Target, a membrane-bound lysozyme inhibitor of c-type lysozyme from an unclassified Synechococcus: MSYRCSGGEQLEATYYELRDRSLAFVRLRLPDGRQLTLPQIASASGARFSADRELTWWIKGNSGFLQQRDSEGEWRVTLKDCDSVV

Starting binder, a 63-residue minibinder: NSSVEELLAQAEDPRELLSSLKELFEILEERLKSGEYDSETVINQMRKVEILIREIEEIIKRQ

The site is a stretch of target strands and loops. Tyr16, Leu18, Leu23, Phe25 and Pro39 offer hydrophobic surface, bordered by polar residues including Arg19, Asp20, Arg27, Thr37 and Asp52. The binder meets it with three helices, and the starting design is the initial lead. All structures and effects here come from computation, and none from experiment.

Candidate 1 mutates Ser19 to Glu and Ser20 to Asp, and is predicted to bind far worse. On helix 2, Asp20 keeps the serine's hydrogen bond to target Thr37 and forms a salt bridge with target Arg27, but binder Glu23 loses its own bridge to that arginine. Glu19 finds no steady partner. The acids may be crowding around a single positive charge.

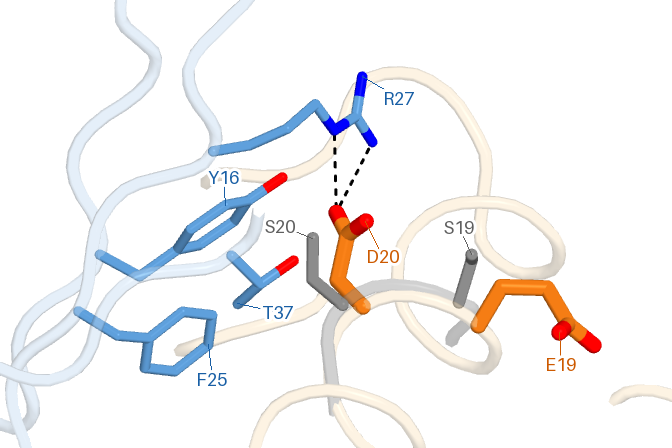
Ser19 to Glu and Ser20 to Asp near target Arg27 and Thr37, with old side chains gray, new ones orange and target residues blue. Here and below, any dashes link polar atoms that lie close in one sampled model; a bond that most other predictions lack is treated as absent in the text.

Candidate 2, Glu23 to Val with Leu24 to Val, is predicted to be beneficial and becomes the current lead. Val23 still rests on target Thr37 but gives up the glutamate's hydrogen bonds and salt bridge. Val24 keeps target Phe25 while releasing Leu23 and Pro39. Further along helix 2, binder Arg31 gains hydrogen bonds to the backbone of target Pro39 and Gln40, so the smaller side chains may let the helix seat differently.

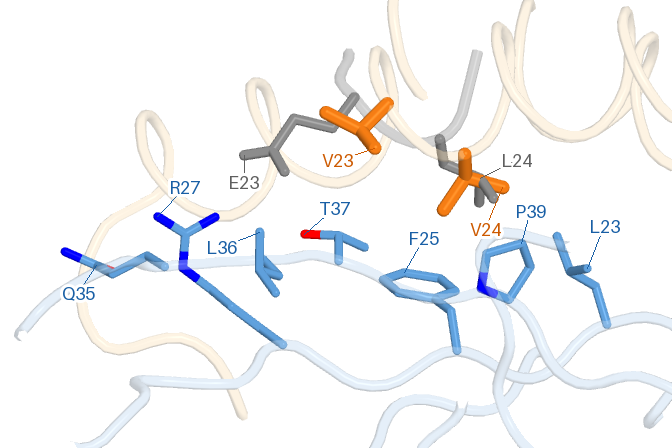
Glu23 to Val and Leu24 to Val beside target Leu23, Phe25, Thr37 and Pro39.

Candidate 3 carries Ser3 to Arg and Ile27 to Lys, a pair predicted to be strongly deleterious. Arg3, on helix 1, gains a salt bridge with target Asp20. Lys27 keeps the isoleucine's contacts with target Pro39 and Ala51, but brings a charge to that nonpolar patch, which may be costly. Binder Ser20 also loses hold of target Thr37.

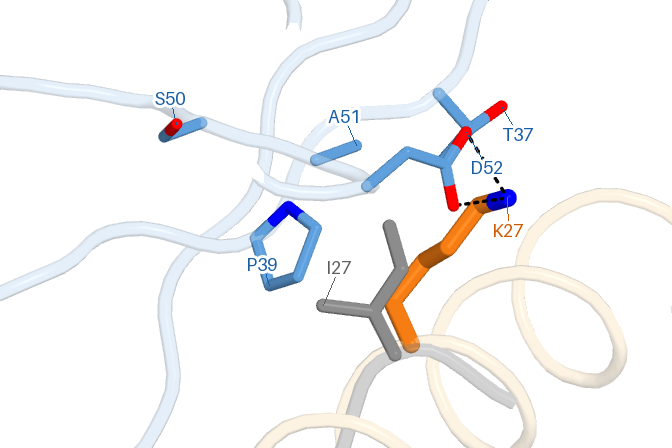
Ile27 to Lys beside target Pro39 and Ala51.

With Ala11 to Val and Arg31 to His, candidate 4 is predicted to bind worse. Val11 touches target Tyr16 as alanine did. His31 hydrogen-bonds to the backbone of target Ser50 and Asp52, but lacks the arginine's salt bridge to Asp52 and its bonds to Pro39 and Gln40. Histidine is probably too short and too weakly charged to span this region.

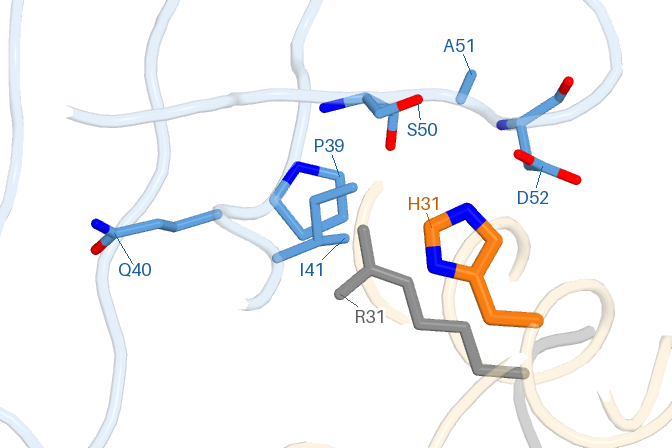
Arg31 to His among target Pro39, Gln40, Ser50 and Asp52.

Candidate 5 combines Ser19 to Glu with Ile27 to Lys and is predicted to be deleterious. Glu19 now forms a salt bridge with target Arg27, while Lys27 retains target Pro39 but loses Ala51. The added ion pair apparently does not offset the poorer nonpolar fit.

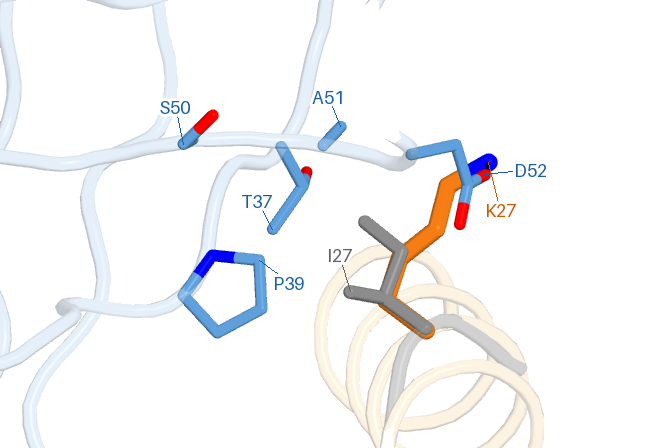
Ile27 to Lys near target Pro39, Ser50 and Ala51.

For candidate 6, Ser20 to Lys and Ile27 to Val, the prediction is worse binding. Lys20 trades the serine's hydrogen bonds to target Arg27 and Thr37 for packing, and puts a positive charge beside the arginine. The shorter Val27 no longer reaches target Ala51. Either change could contribute.

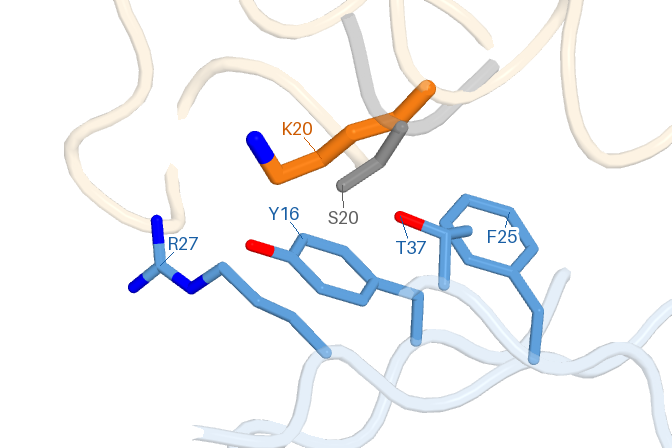
Ser20 to Lys beside target Phe25, Arg27 and Thr37.

Candidate 7 introduces Glu6 to Gln and Val23 to Gln. It is predicted to bind better and takes over as the current lead, retaining Val24. Gln6 exchanges a salt bridge with target Arg19 for a hydrogen bond to the backbone of target Glu17, and binder Gln10 gains one to the backbone of target Tyr15. Gln23 restores the bond to the target Thr37 backbone that the original glutamate made. Neutral amides seem suited to these exposed strand edges, though the two effects cannot be separated.

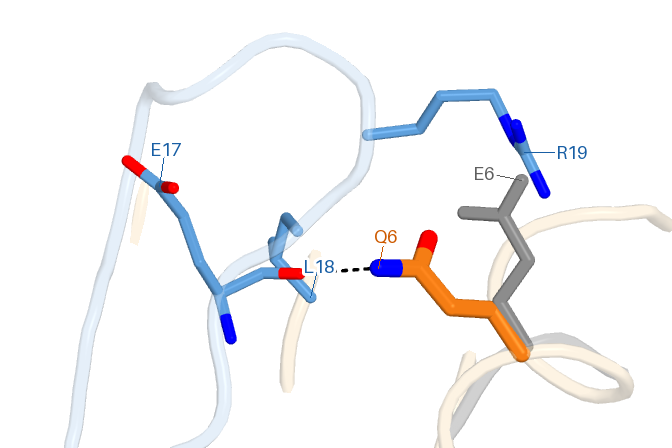
Glu6 to Gln near target Glu17, Leu18 and Arg19.

Much worse binding is predicted for candidate 8, Ala11 to Phe with Gln45 to His. Phe11, in the loop after helix 1, presses against target Tyr16 and Arg27, while binder Glu16 and Leu17 lose their contacts with those residues. The ring may be displacing its neighbors. On helix 3, His45 keeps the backbone bond to target Ser22 but loses contact with target Leu23.

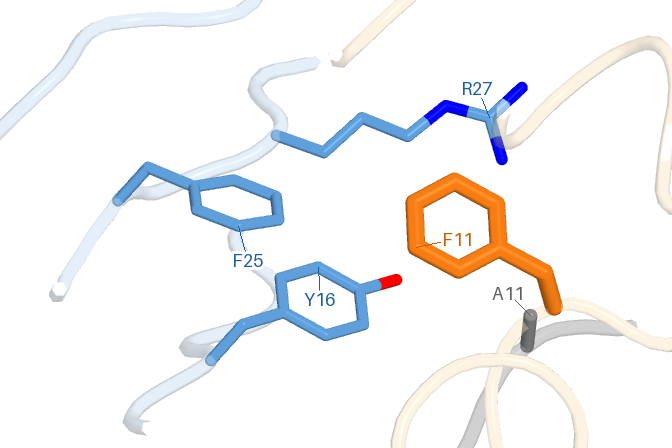
Ala11 to Phe beside target Tyr16 and Arg27.

Candidate 9, Leu7 to Tyr and Arg31 to Ala, is predicted to be strongly deleterious. Tyr7 extends beyond the leucine's contact with target Tyr16 to Glu17, Leu18 and Phe25, adding backbone hydrogen bonds. Ala31 only grazes target Ile41, with all of the arginine's polar bonds gone. That loss plausibly outweighs the gains on helix 1.

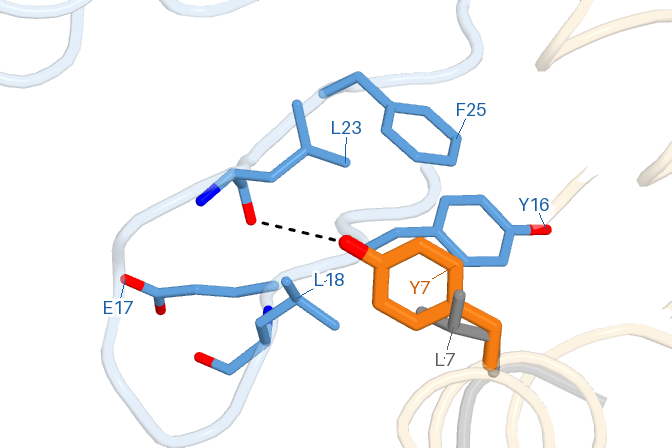
Leu7 to Tyr among target Tyr16, Glu17, Leu18 and Phe25.

Leu8 to Arg and Gln45 to Glu make up candidate 10, which is predicted to bind worse. Position 8 has no steady target contact before or after. Glu45 still lies against target Leu23 but loses the hydrogen bond to the target Ser22 backbone, probably because a carboxylate cannot donate one as an amide can.

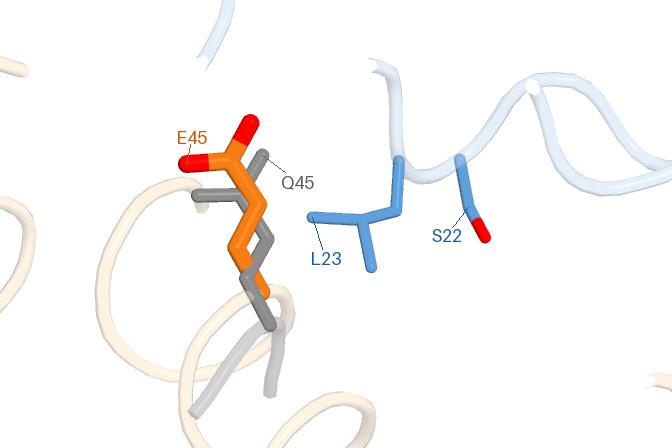
Gln45 to Glu beside target Ser22 and Leu23.

Candidate 11 pairs Leu8 to Arg with Ala9 to Pro and is predicted to be deleterious. Both positions previously stood clear of the target. Now Arg8 sits near the like charge of target Arg19, Pro9 touches target Tyr16, and binder Gln6 and Gln10 lose their bonds to target Glu17 and Tyr15. Proline may disturb helix 1 enough to reposition it.

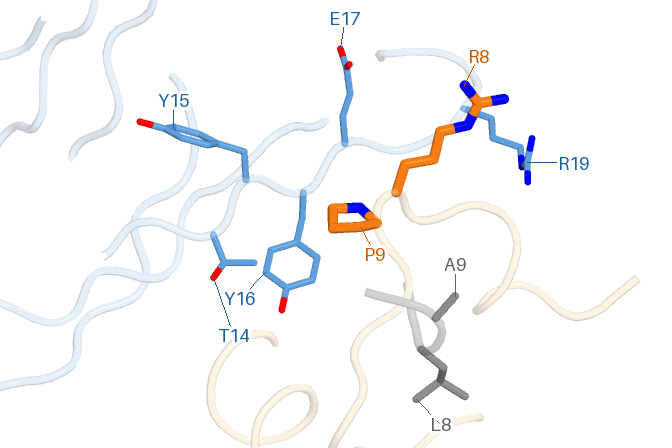
Leu8 to Arg and Ala9 to Pro near target Tyr16, Glu17 and Arg19, with the old binder overlaid on the new pose.

In candidate 12, Ser2 to Ala and Arg31 to Trp are predicted to weaken binding. Position 2 remains at the fringe of target Arg19. Trp31 covers target Pro39 and Ile41 but makes neither the arginine's backbone hydrogen bonds nor its salt bridge to target Asp52. Bulk alone seems a poor substitute.

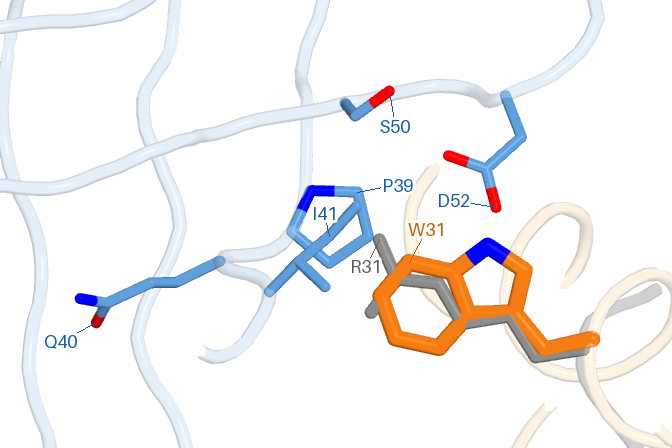
Arg31 to Trp near target Pro39, Ile41 and Asp52.

Candidate 13, Ser3 to Thr with Ile27 to Gly, is predicted to bind worse. Thr3 picks up target Leu18, but Gly27 leaves target Pro39 and scarcely meets Ala51. Binder Val24 also loses Pro39, and binder Arg31 its salt bridge, suggesting that the isoleucine supports its neighbors. Glycine also tends to loosen helices.

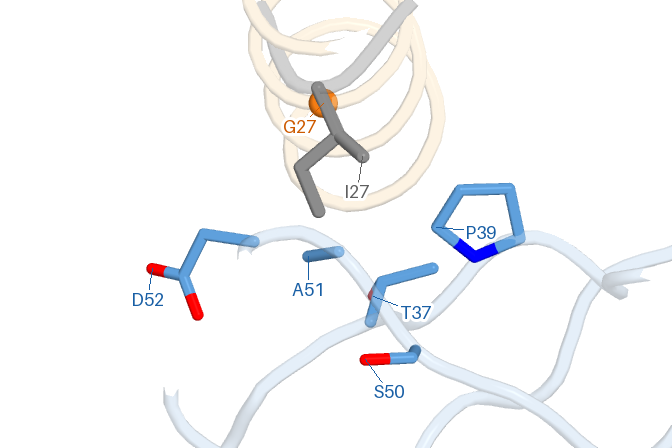
Ile27 to Gly beside target Pro39, Ala51 and Asp52.

A deleterious effect is predicted for candidate 14, Ser3 to Leu and Ala11 to Pro. Leu3 gains contact with target Leu18, while Pro11 loses the alanine's light touch on target Tyr16. Binder Gln6 and Gln10 lose their bonds to the target backbone, which may matter more than the added packing.

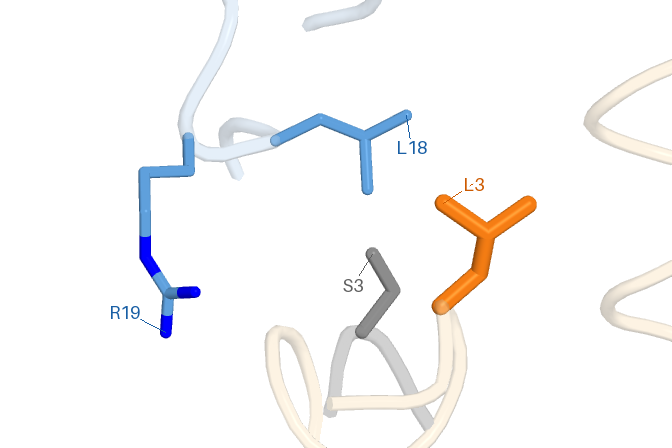
Ser3 to Leu near target Leu18 and Arg19.

Candidate 15 mutates Ser20 to Lys and Gln23 to Lys, and is predicted to bind far worse. Both lysines touch target Thr37, but the hydrogen bonds of the serine and glutamine disappear. Lys20 again lies near target Arg27, and binder Glu16 loses contact with that residue. Charge repulsion probably compounds the missing bonds.

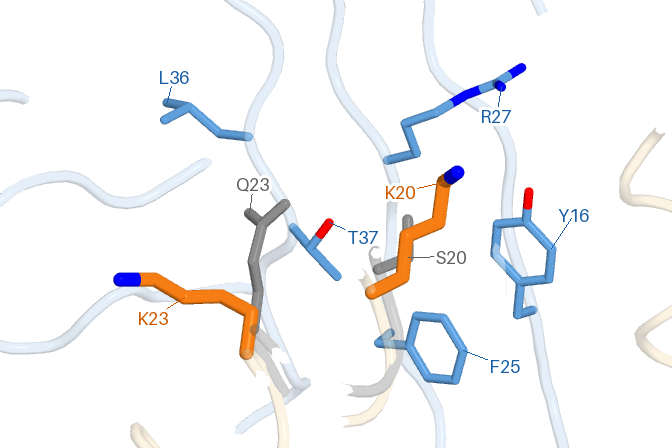
Ser20 to Lys and Gln23 to Lys beside target Arg27 and Thr37.

Val24 to Leu and Arg31 to Gly, in candidate 16, are predicted to be strongly deleterious. Leu24 meets target Phe25 and Pro39 just as valine does. Gly31 has no steady contact, and binder Tyr37 also loses its hydrogen bond to target Asp52. Removing the arginine is the likelier cause.

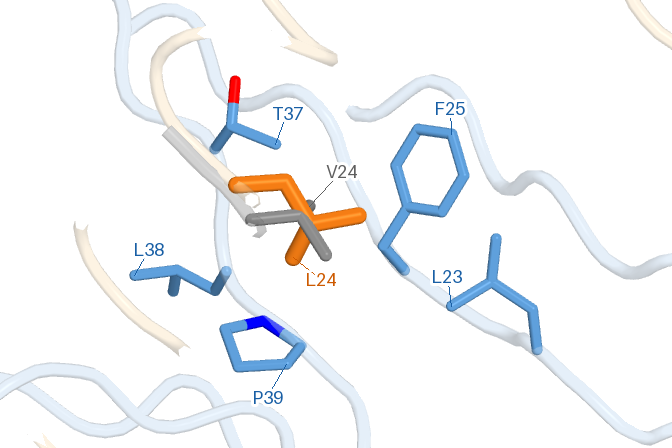
Val24 to Leu beside target Phe25 and Pro39.

Candidate 17, Ser2 to Leu with Ser20 to Asp, is predicted to bind worse. Asp20 again bridges to target Arg27 and keeps the bond to target Thr37. Leu2, previously peripheral, pairs its backbone with target Tyr15 and Glu17, while binder Gln6 and Gln10 lose their bonds there. This rearrangement of helix 1 makes the aspartate's own effect hard to judge.

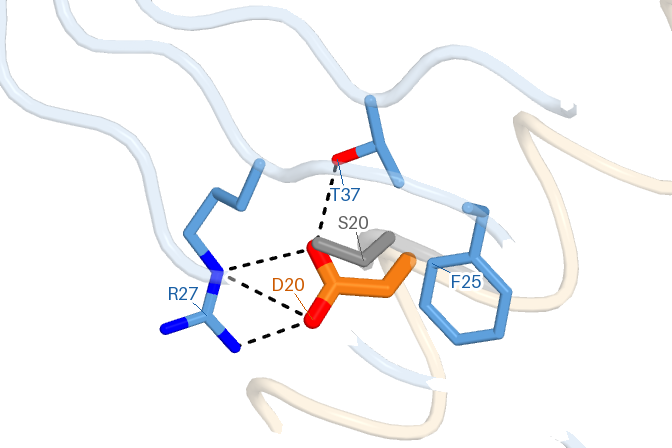
Ser20 to Asp near target Arg27 and Thr37.

Candidate 18, Glu5 to Asp and Glu16 to Asp, is predicted to be neutral, so the current lead stands. Position 5 stays out of contact. Asp16 preserves the glutamate's packing and backbone hydrogen bond with target Arg27 and adds a salt bridge, with no evident benefit.

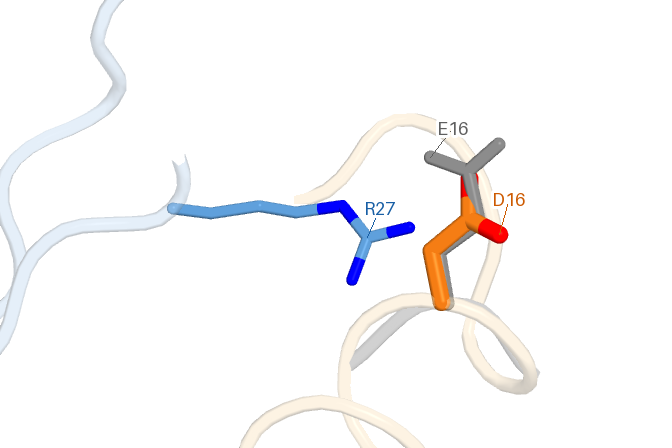
Glu16 to Asp beside target Arg27.

The best design is candidate 7, which carries Glu6 to Gln, Glu23 to Gln and Leu24 to Val relative to the start. It is predicted to bind better than the starting design, with a confidently modelled interface.

Final binder: NSSVEQLLAQAEDPRELLSSLKQVFEILEERLKSGEYDSETVINQMRKVEILIREIEEIIKRQ

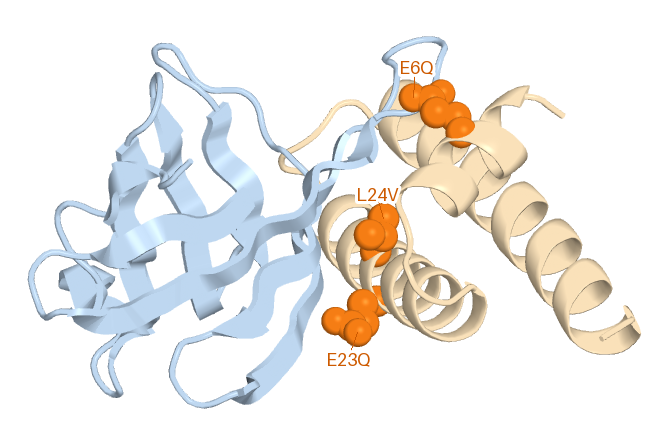
The final complex, with the target pale blue, the binder pale orange and side chains that differ from the start as orange spheres.

The predictions favor a hydrophobic core edged by hydrogen bonds to the target backbone, although paired mutations leave individual contributions inferred. Binder Leu7, Leu17, Leu21, Val24 and Ile27 supply aliphatic side chains for target Tyr16, Phe25, Pro39 and Ala51. Glutamines at binder positions 6, 10, 23 and 45 bond to the backbone of target Glu17, Tyr15, Thr37 and Ser22, respectively. Binder position 20 favors a small, neutral serine between target Arg27 and Thr37. Position 31 favors arginine, long and charged enough to join the backbone of target Pro39, Gln40 and Ser50 with the side chain of Asp52.

The predictions argue against replacing binder Arg31, shrinking or charging Ile27, placing lysine near target Arg27, and putting proline or bulky residues around the end of helix 1. Extra salt bridges to target Arg27 bring no predicted gain, nor do new helix 1 contacts that come at the expense of existing hydrogen bonds.